Client: Which surface of this bacterial DNA base-flipping protein does the nanobody cover? Here are the sequences.

Target: MSEVDNFRQRVFQILAAIPEGQVTTYGDVAKLAGSPRAARQVGGVLKKLPEGSTLPWYRVVNRHGEISLQGEDFKRQRQALLAEGIIFQKGKIDLLKYGWKL

Starting nanobody: QLQLVESGGGLVQPGGSLRLSCEASGFKVSDSFMAWYRQAPGKQRELVAFILDEGSANYADSVKGRFTISRDNAKNTVYLQMNSLRPEDTAIYYCAKPEPEGGITPTMYWGKGTPVTVSS

Predicted complex (target, then binder):
């Protein structure tokens, strides 16, 4: 299995482990997947999730606690996080409160 | 079929140590992301530690420096060495294999759990 496939699988496994009601960042997922400088590649993996995926992609935000998606995808992610009890203040999630402590 | 069986839990005094074992069947632990979770009474289940297929380990902040996850590939077993135990470590500990099938559906394979009680 190629290193690209291994990284993608690790990202999927990390996504599956993020608890409901908590968030993490693209940079933290990259670090946990063993490639700490690969935050942009995490974004690419999430963008290419298979159709019908129920992996919790929406629990990943940027390093400022913001949703980086736009339009309908922004609304979908925001709605999913609100449904899990996460509160936004001025468009940001308090990562000290809701950040995955792993 | 995939099976995870935990053992090694028990009653221990604060400051004590326990080693939990998770014997796996139906897959090789060396090929898998393996995790330990715990659930205290009245609380949600939380991730404690995980080990990647290549052997890197990661830990919750609450257990860093006290707990060590490891594996023995010949025995197909994952361990959690728990040192300097505190009453707040009291929980049922579960071995888990989060396996997202092709990135479509997250599948969580859980063990039965092994209880750990830390009390004076």
């Amino acid at each position: 299995m190629s290193e690209v496939d291994n990284f993608r699988q690790r990202v999927f496994q990390i996504l599956a482990a993020i608890p409901e009601g908590q968030v993490t960042t693209y940079g933290d997922v990259a670090k946990l997947a063993g490639s700490p400088r690969a935050a942009r590649q995490v974004g690419g993996v999430l963008k290419k999730l298979p159709e019908g995926s129920t992996l919790p992609w929406y629990r990943v935000v940027n390093r400022h606690g913001e949703i980086s998606l736009q339009g309908e995808d922004f609304k979908r992610q925001r709605q999913a996080l609100l449904a899990e009890g996460i509160i936004f203040q001025k468009g940001k999630i308090d990562l000290l409160k809701y950040g995955w402590k792993l | 079929q995939l099976q995870l069986v935990e053992s090694g839990g028990g009653l221990v005094q604060p400051g004590g140590s326990l080693r939990l074992s998770c014997e796996a069947s139906g897959f090789k632990v060396s090929d898998s992301f393996m995790a330990w979770y715990r659930q205290a009474p009245g609380k949600q289940r939380e991730l404690v530690a995980f080990i990647l297929d290549e052997g890197s380990a990661n830990y919750a902040d609450s257990v860093k420096g006290r707990f060590t996850i490891s594996r023995d590939n010949a025995k197909n077993t994952v361990y959690l060495q728990m040192n300097s135990l505190r009453p707040e470590d009291t929980a049922i500990y579960y071995c888990a294999k989060p396996e997202p099938e092709g990135g479509i559906t997250p599948t969580m394979y859980w063990g039965k759990g092994t209880p750990v009680t830390v009390s004076s």

Consultant: It covers a helical face bearing target R10, F12, Q13 and L32, along with loops around P50 to L55 and W100 to L102. Numbering runs sequentially along each chain, without an antibody scheme. All structures and binding effects here are computed from modelled complexes, not measured.

Client: Is the D53→S variant, changed in CDR2, a poorer binder than the start?

Consultant: Yes, it is predicted to be far poorer. Binder D53 forms a salt bridge with target R10, which neutral serine cannot reproduce. The variant has no reliable placement on the target, so blaming the lost charge is an inference. D53 stays.

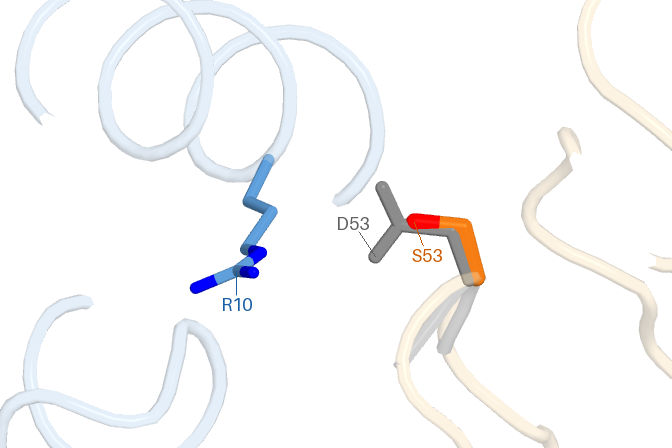
D53→S laid onto the earlier pose beside target R10, with the old side chain gray, the new one orange and the target blue. Each close-up shows one of several predicted models, with close polar atoms joined by dashes; the discussion ignores those that don't recur across predictions.

Client: Does binding survive P98→L in CDR3 intact?

Consultant: Yes, and predicted binding improves. Proline only grazes target Q13 and A16, whereas leucine rests against both, and binder P106 gains contact with A16 too. The longer nonpolar side chain probably fills space beside the helix. L98 is carried forward in the best design so far.

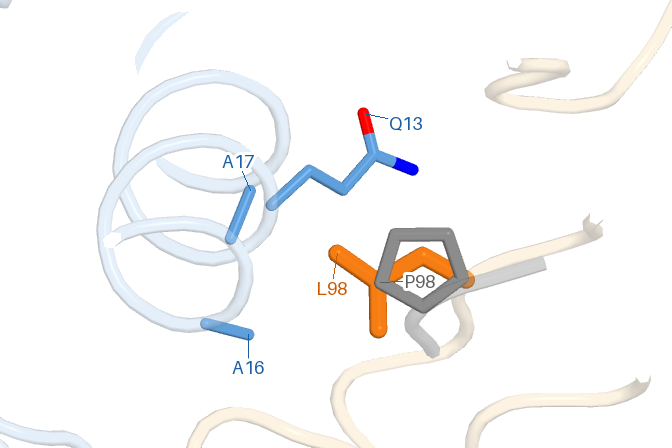
P98→L with target Q13, A16 and A17.

Client: What does L98→R do to binding?

Consultant: It greatly weakens predicted binding. Leucine lies against target Q13 and A16, while the arginine variant finds no convincing position. A long, charged side chain may be hard to bury there. L98 stays.

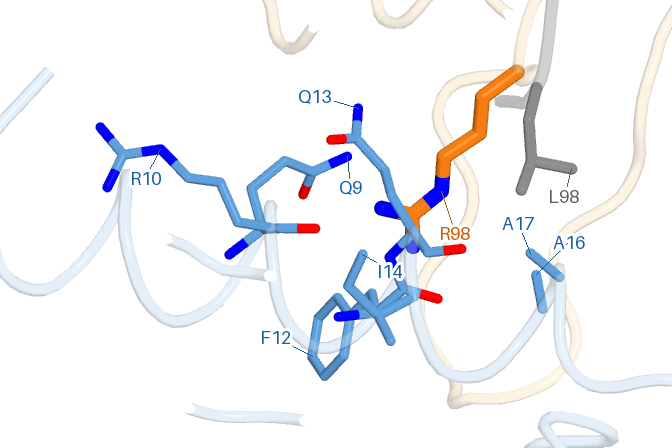
L98→R laid onto the earlier pose, with target residues including Q13, A16 and A17.

Client: Is N58→G, in CDR2, a poorer binder than the best design so far?

Consultant: Yes, much poorer in the prediction. Binder N58 sits against target L32, and with glycine the complex is uncertain. Removing the side chain probably costs that contact and may loosen the backbone.

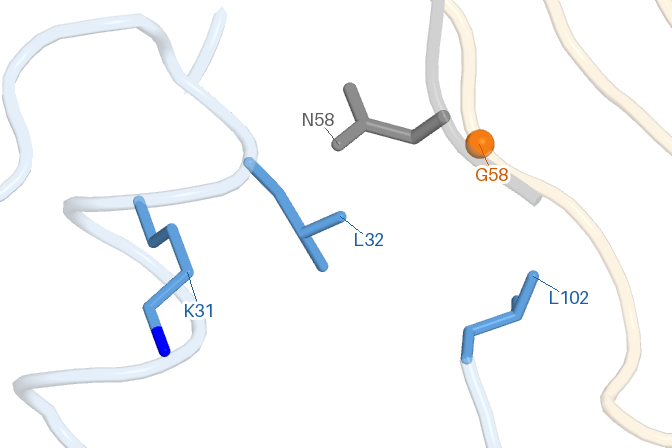
N58→G with target K31, L32 and L102.

Client: With L98 now present, does binding survive D53→S intact?

Consultant: No, it is predicted to weaken. The salt bridge to target R10 disappears, and serine finds no lasting partner. Binder P100 also loses contact with target F12, and binder I104 loses a backbone hydrogen bond to target T54. The charge pair may therefore help seat the wider interface.

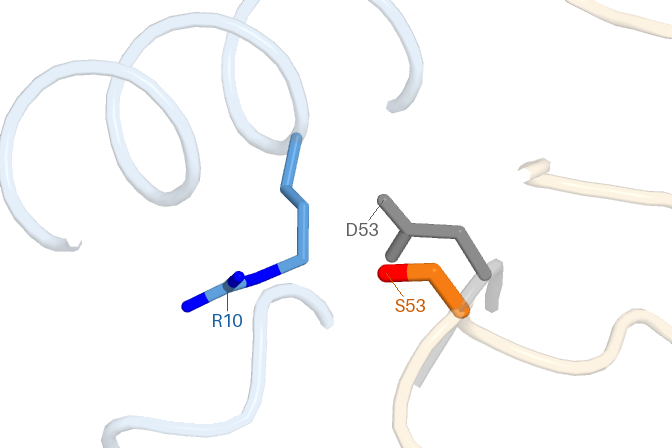
D53→S with target R10.

Client: What does F33→I in CDR1 do to binding?

Consultant: It sharply weakens modelled binding. The ring of binder F33 lies against target Q13, and the isoleucine variant cannot be placed with confidence. Both side chains are hydrophobic, which suggests that the flat shape matters.

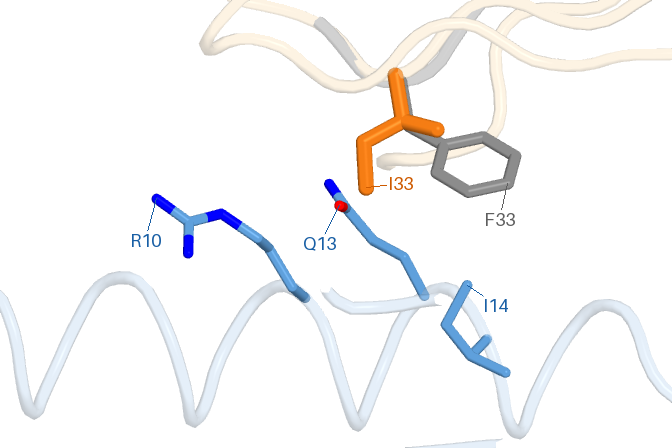
F33→I laid onto the earlier pose, with target R10, Q13 and I14.

Client: Is the D53→P variant a poorer binder than the best design so far?

Consultant: Yes, it is expected to be far poorer. Proline gives up the salt bridge to target R10 and merely brushes target Q13. Like serine it lacks the negative charge, and its ring may also strain CDR2.

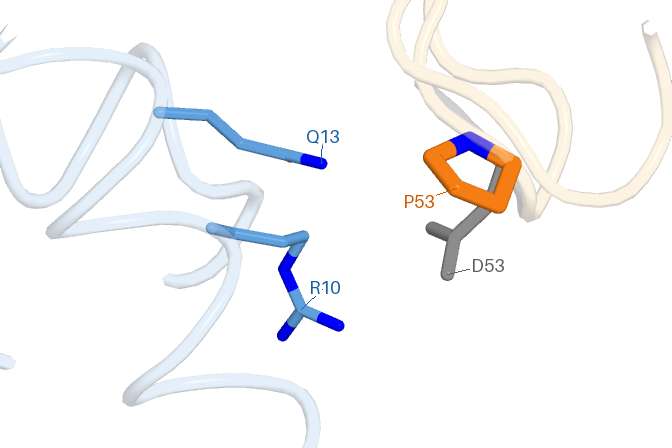
D53→P with target R10 and Q13.

Client: Does binding survive G103→D in CDR3 intact?

Consultant: No, predicted binding falls steeply. The glycine backbone hydrogen-bonds to target S53. Aspartate loses that bond and only skims target F12 and L55. A charge probably suits those nonpolar neighbours poorly, and the loop may need glycine's flexibility.

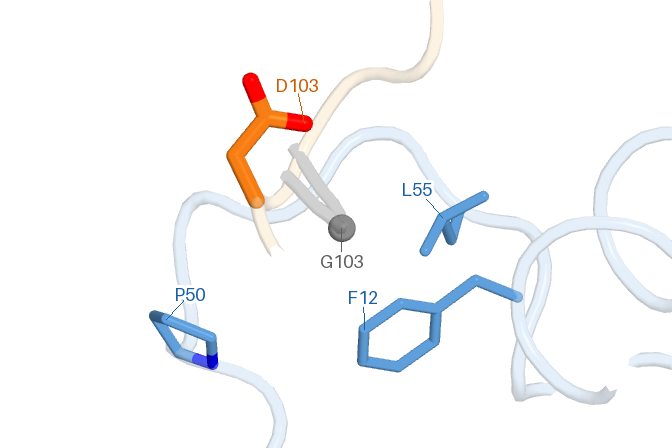
G103→D with target F12, P50 and L55.

Client: What does F50→T in CDR2 do to binding?

Consultant: It weakens computed binding severely. Binder F50 nestles among target I14, L32 and L102, hydrophobic residues from separate stretches of the chain. The variant yields no dependable arrangement, but threonine is presumably too small and polar to span that patch.

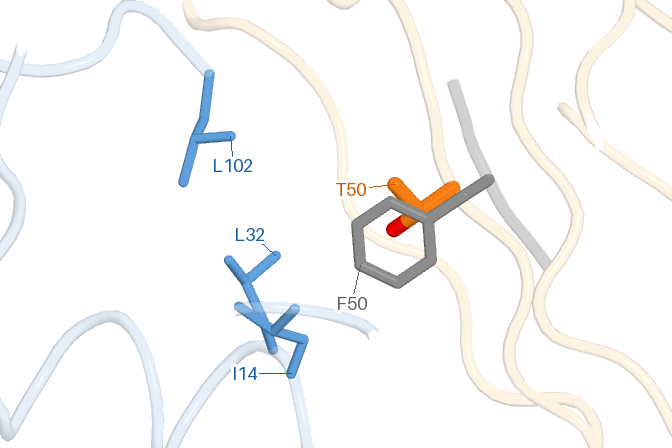
F50→T with target I14, L32 and L102.

Client: Is the L98→E variant a poorer binder than the best design so far?

Consultant: Yes, far poorer by prediction. Leucine's fit against target Q13 and A16 gives way to an uncertain complex. Since glutamate and arginine both fare badly, the site seems to prefer a nonpolar side chain to either charge.

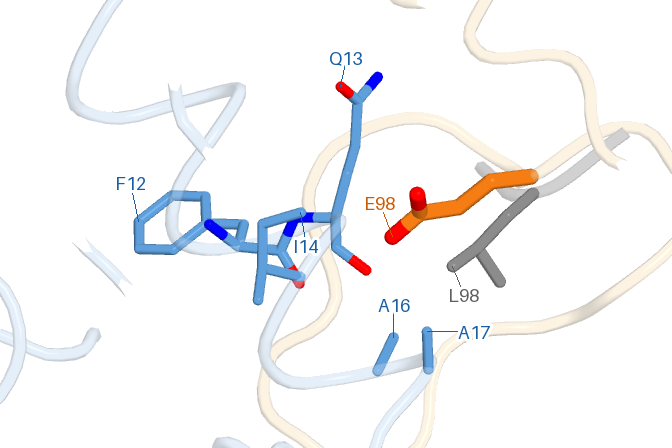
L98→E laid onto the earlier pose, with target residues including Q13, A16 and A17.

Client: Does binding survive P100→V in CDR3 intact?

Consultant: Yes, and it is predicted to improve greatly. Valine keeps proline's contacts with target F12 and Q13, reaches L55, and makes a backbone hydrogen bond to Q9. Binder I104 also settles against target S53. Unlike proline, valine has a backbone NH to donate, so the gain may come from both backbone and side chain. V100 joins L98 in the best design so far.

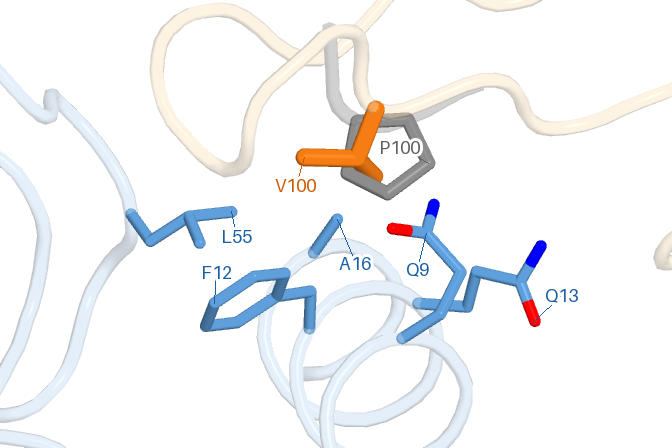
P100→V with target Q9, F12, Q13, A16 and L55.

Client: What does L52→K in CDR2 do to binding?

Consultant: It weakens predicted binding by a wide margin. Leucine rests against target R10 and A33, and lysine trades that for a hydrogen bond to the backbone of target L32. Binder F33 gains contact with R10, but binder E54 loses it, binder N58 loses its own bond to the L32 backbone, and binder D61 parts from target K101. A positive charge beside R10 may unsettle this region. L52 stays.

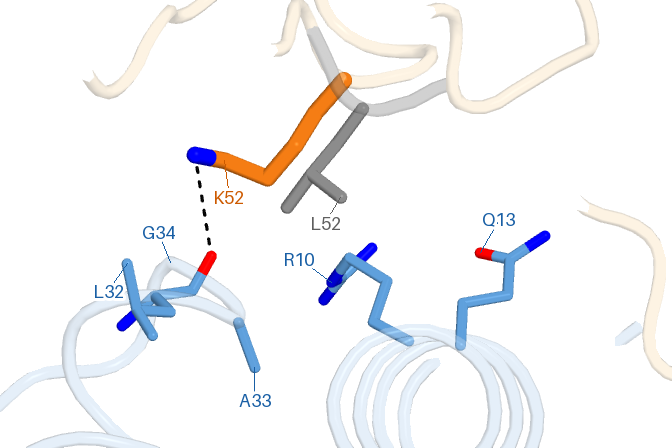
L52→K with target R10, Q13, L32, A33 and G34.

Client: Is the F33→H variant a poorer binder than the best design so far?

Consultant: Yes, it is computed to be much poorer. Phenylalanine covers target Q13, whereas histidine leaves the binder without a trustworthy placement. A flat ring alone appears insufficient when it is smaller and more polar.

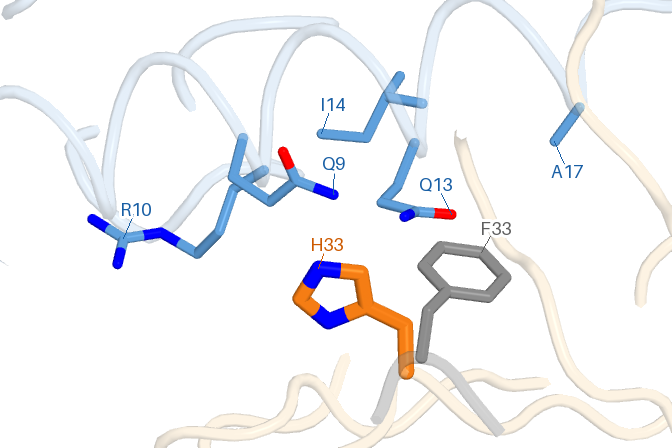
F33→H with target Q9, R10, Q13, I14 and A17.

Client: Does binding survive E54→N in CDR2 intact?

Consultant: Yes, and modelled binding improves. Glutamate leans on target R10. Asparagine keeps that contact and adds a hydrogen bond to the backbone of target A33. Its amide can donate a hydrogen bond where a carboxylate cannot, and with binder D53 already pairing with R10, this charge may be dispensable. N54 is carried forward with L98 and V100.

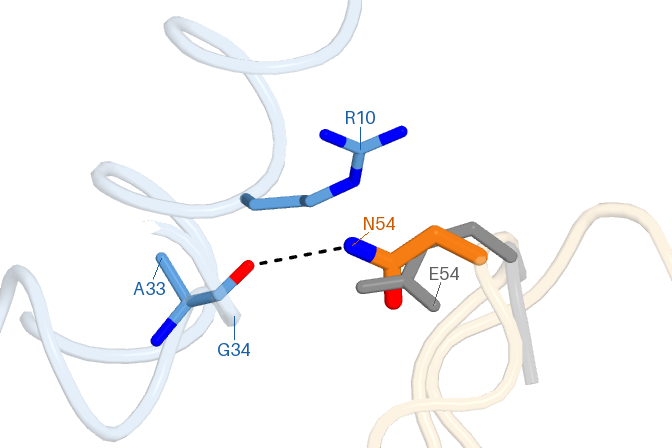
E54→N with target R10, A33 and G34.

Client: What does F33→Q do to binding?

Consultant: It weakens predicted binding. Glutamine still meets target Q13, as phenylalanine does, but binder L98 loses contact with target A17. The large nonpolar ring may also support neighbouring packing, consistent with the isoleucine and histidine results. F33 stays.

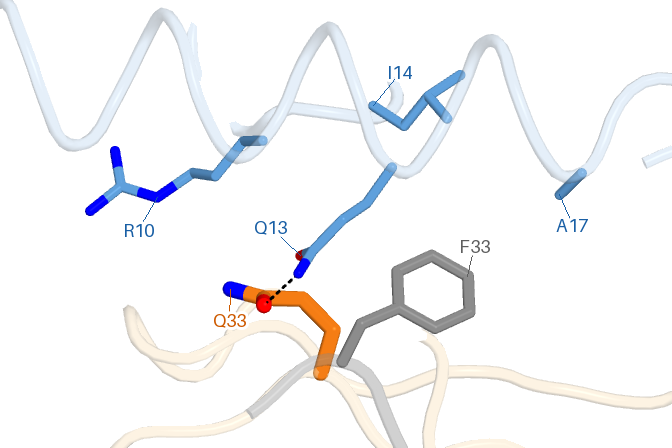
F33→Q with target R10, Q13, I14 and A17.

Client: Is Y59→R, in CDR2, a poorer binder than the best design so far?

Consultant: No, it is predicted to be roughly equivalent. Tyrosine and arginine each make only glancing contact with target L102, so the position seems peripheral. The change is not carried forward.

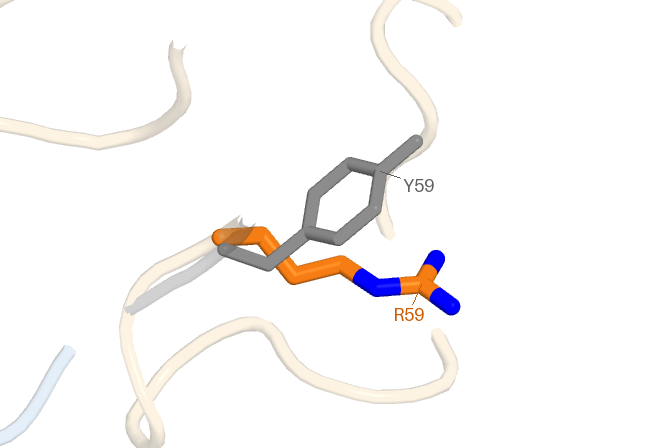
Y59→R, with no target residue close enough to be drawn.

Client: Does binding survive N58→V intact?

Consultant: No, it is expected to weaken greatly. In the best design so far, asparagine both touches target L32 and hydrogen-bonds to its backbone. Valine contacts target L32 and L102 but cannot make that bond. Binder F50 shifts from target I14 and L32 to W100, and binder L47 loses target L102. A new hydrogen bond from binder K64 to the L102 backbone apparently does not compensate.

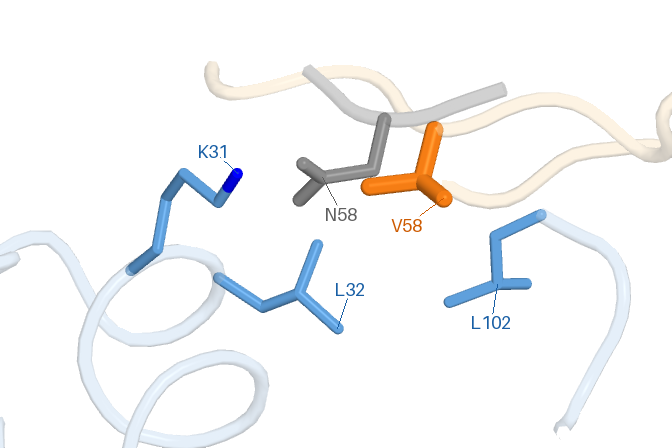
N58→V with target K31, L32 and L102.

Client: What does N58→I do to binding?

Consultant: It sharply weakens predicted binding. Isoleucine also meets target L32 and L102 without the hydrogen bond. Binder F50 loses target I14 and L102, and binder L52 loses target A33. Taken with glycine and valine, this suggests that asparagine's shape and polar amide help align CDR2.

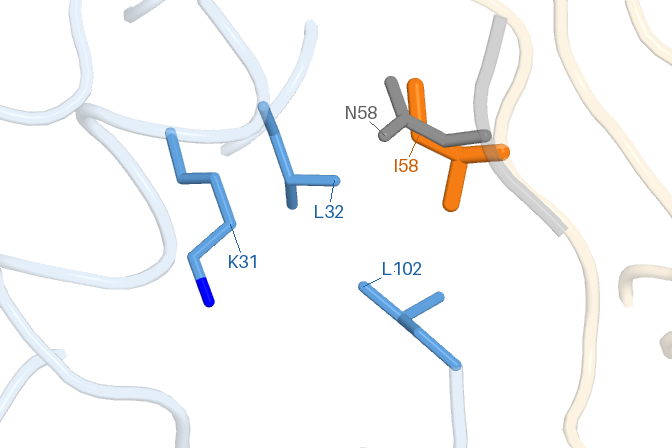
N58→I with target K31, L32 and L102.

Client: Which design is best overall?

Consultant: The one combining E54→N, P98→L and P100→V. It is predicted to bind far better than the start, and its interface is modelled with confidence.

Its sequence: QLQLVESGGGLVQPGGSLRLSCEASGFKVSDSFMAWYRQAPGKQRELVAFILDNGSANYADSVKGRFTISRDNAKNTVYLQMNSLRPEDTAIYYCAKLEVEGGITPTMYWGKGTPVTVSS

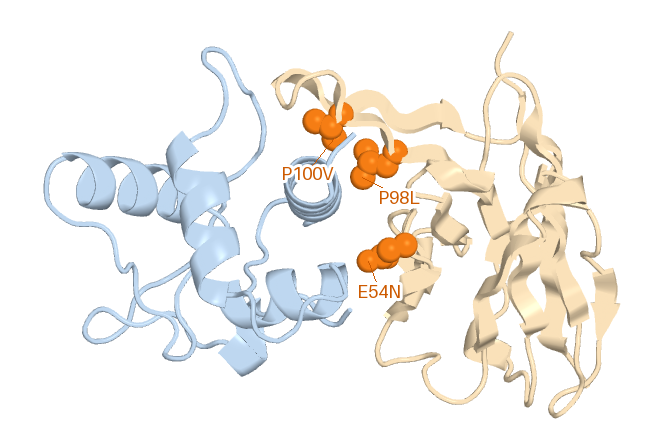
The whole final complex, with the target pale blue, the binder pale orange and the side chains that differ from the start as orange spheres.

Client: What does this target want from a binder?

Consultant: The predictions favor nonpolar packing around target Q13, from a phenyl ring at binder position 33, leucine at 98 and valine at 100, whose backbone also bonds to target Q9. Around target R10, they favor a negative charge at binder 53, leucine at 52 and asparagine at 54. Near target L32, they favor a large hydrophobic ring at binder 50 and a hydrogen-bonding asparagine at 58. Binder G103 and I104 hold the target's S53 and T54 through their backbones, though I104 itself is untested.

They argue against charge at binder 98, lysine at 52, aspartate at 103, losing the acid at 53, shrinking the rings at 33 or 50, and putting glycine or a branched hydrophobic residue at 58.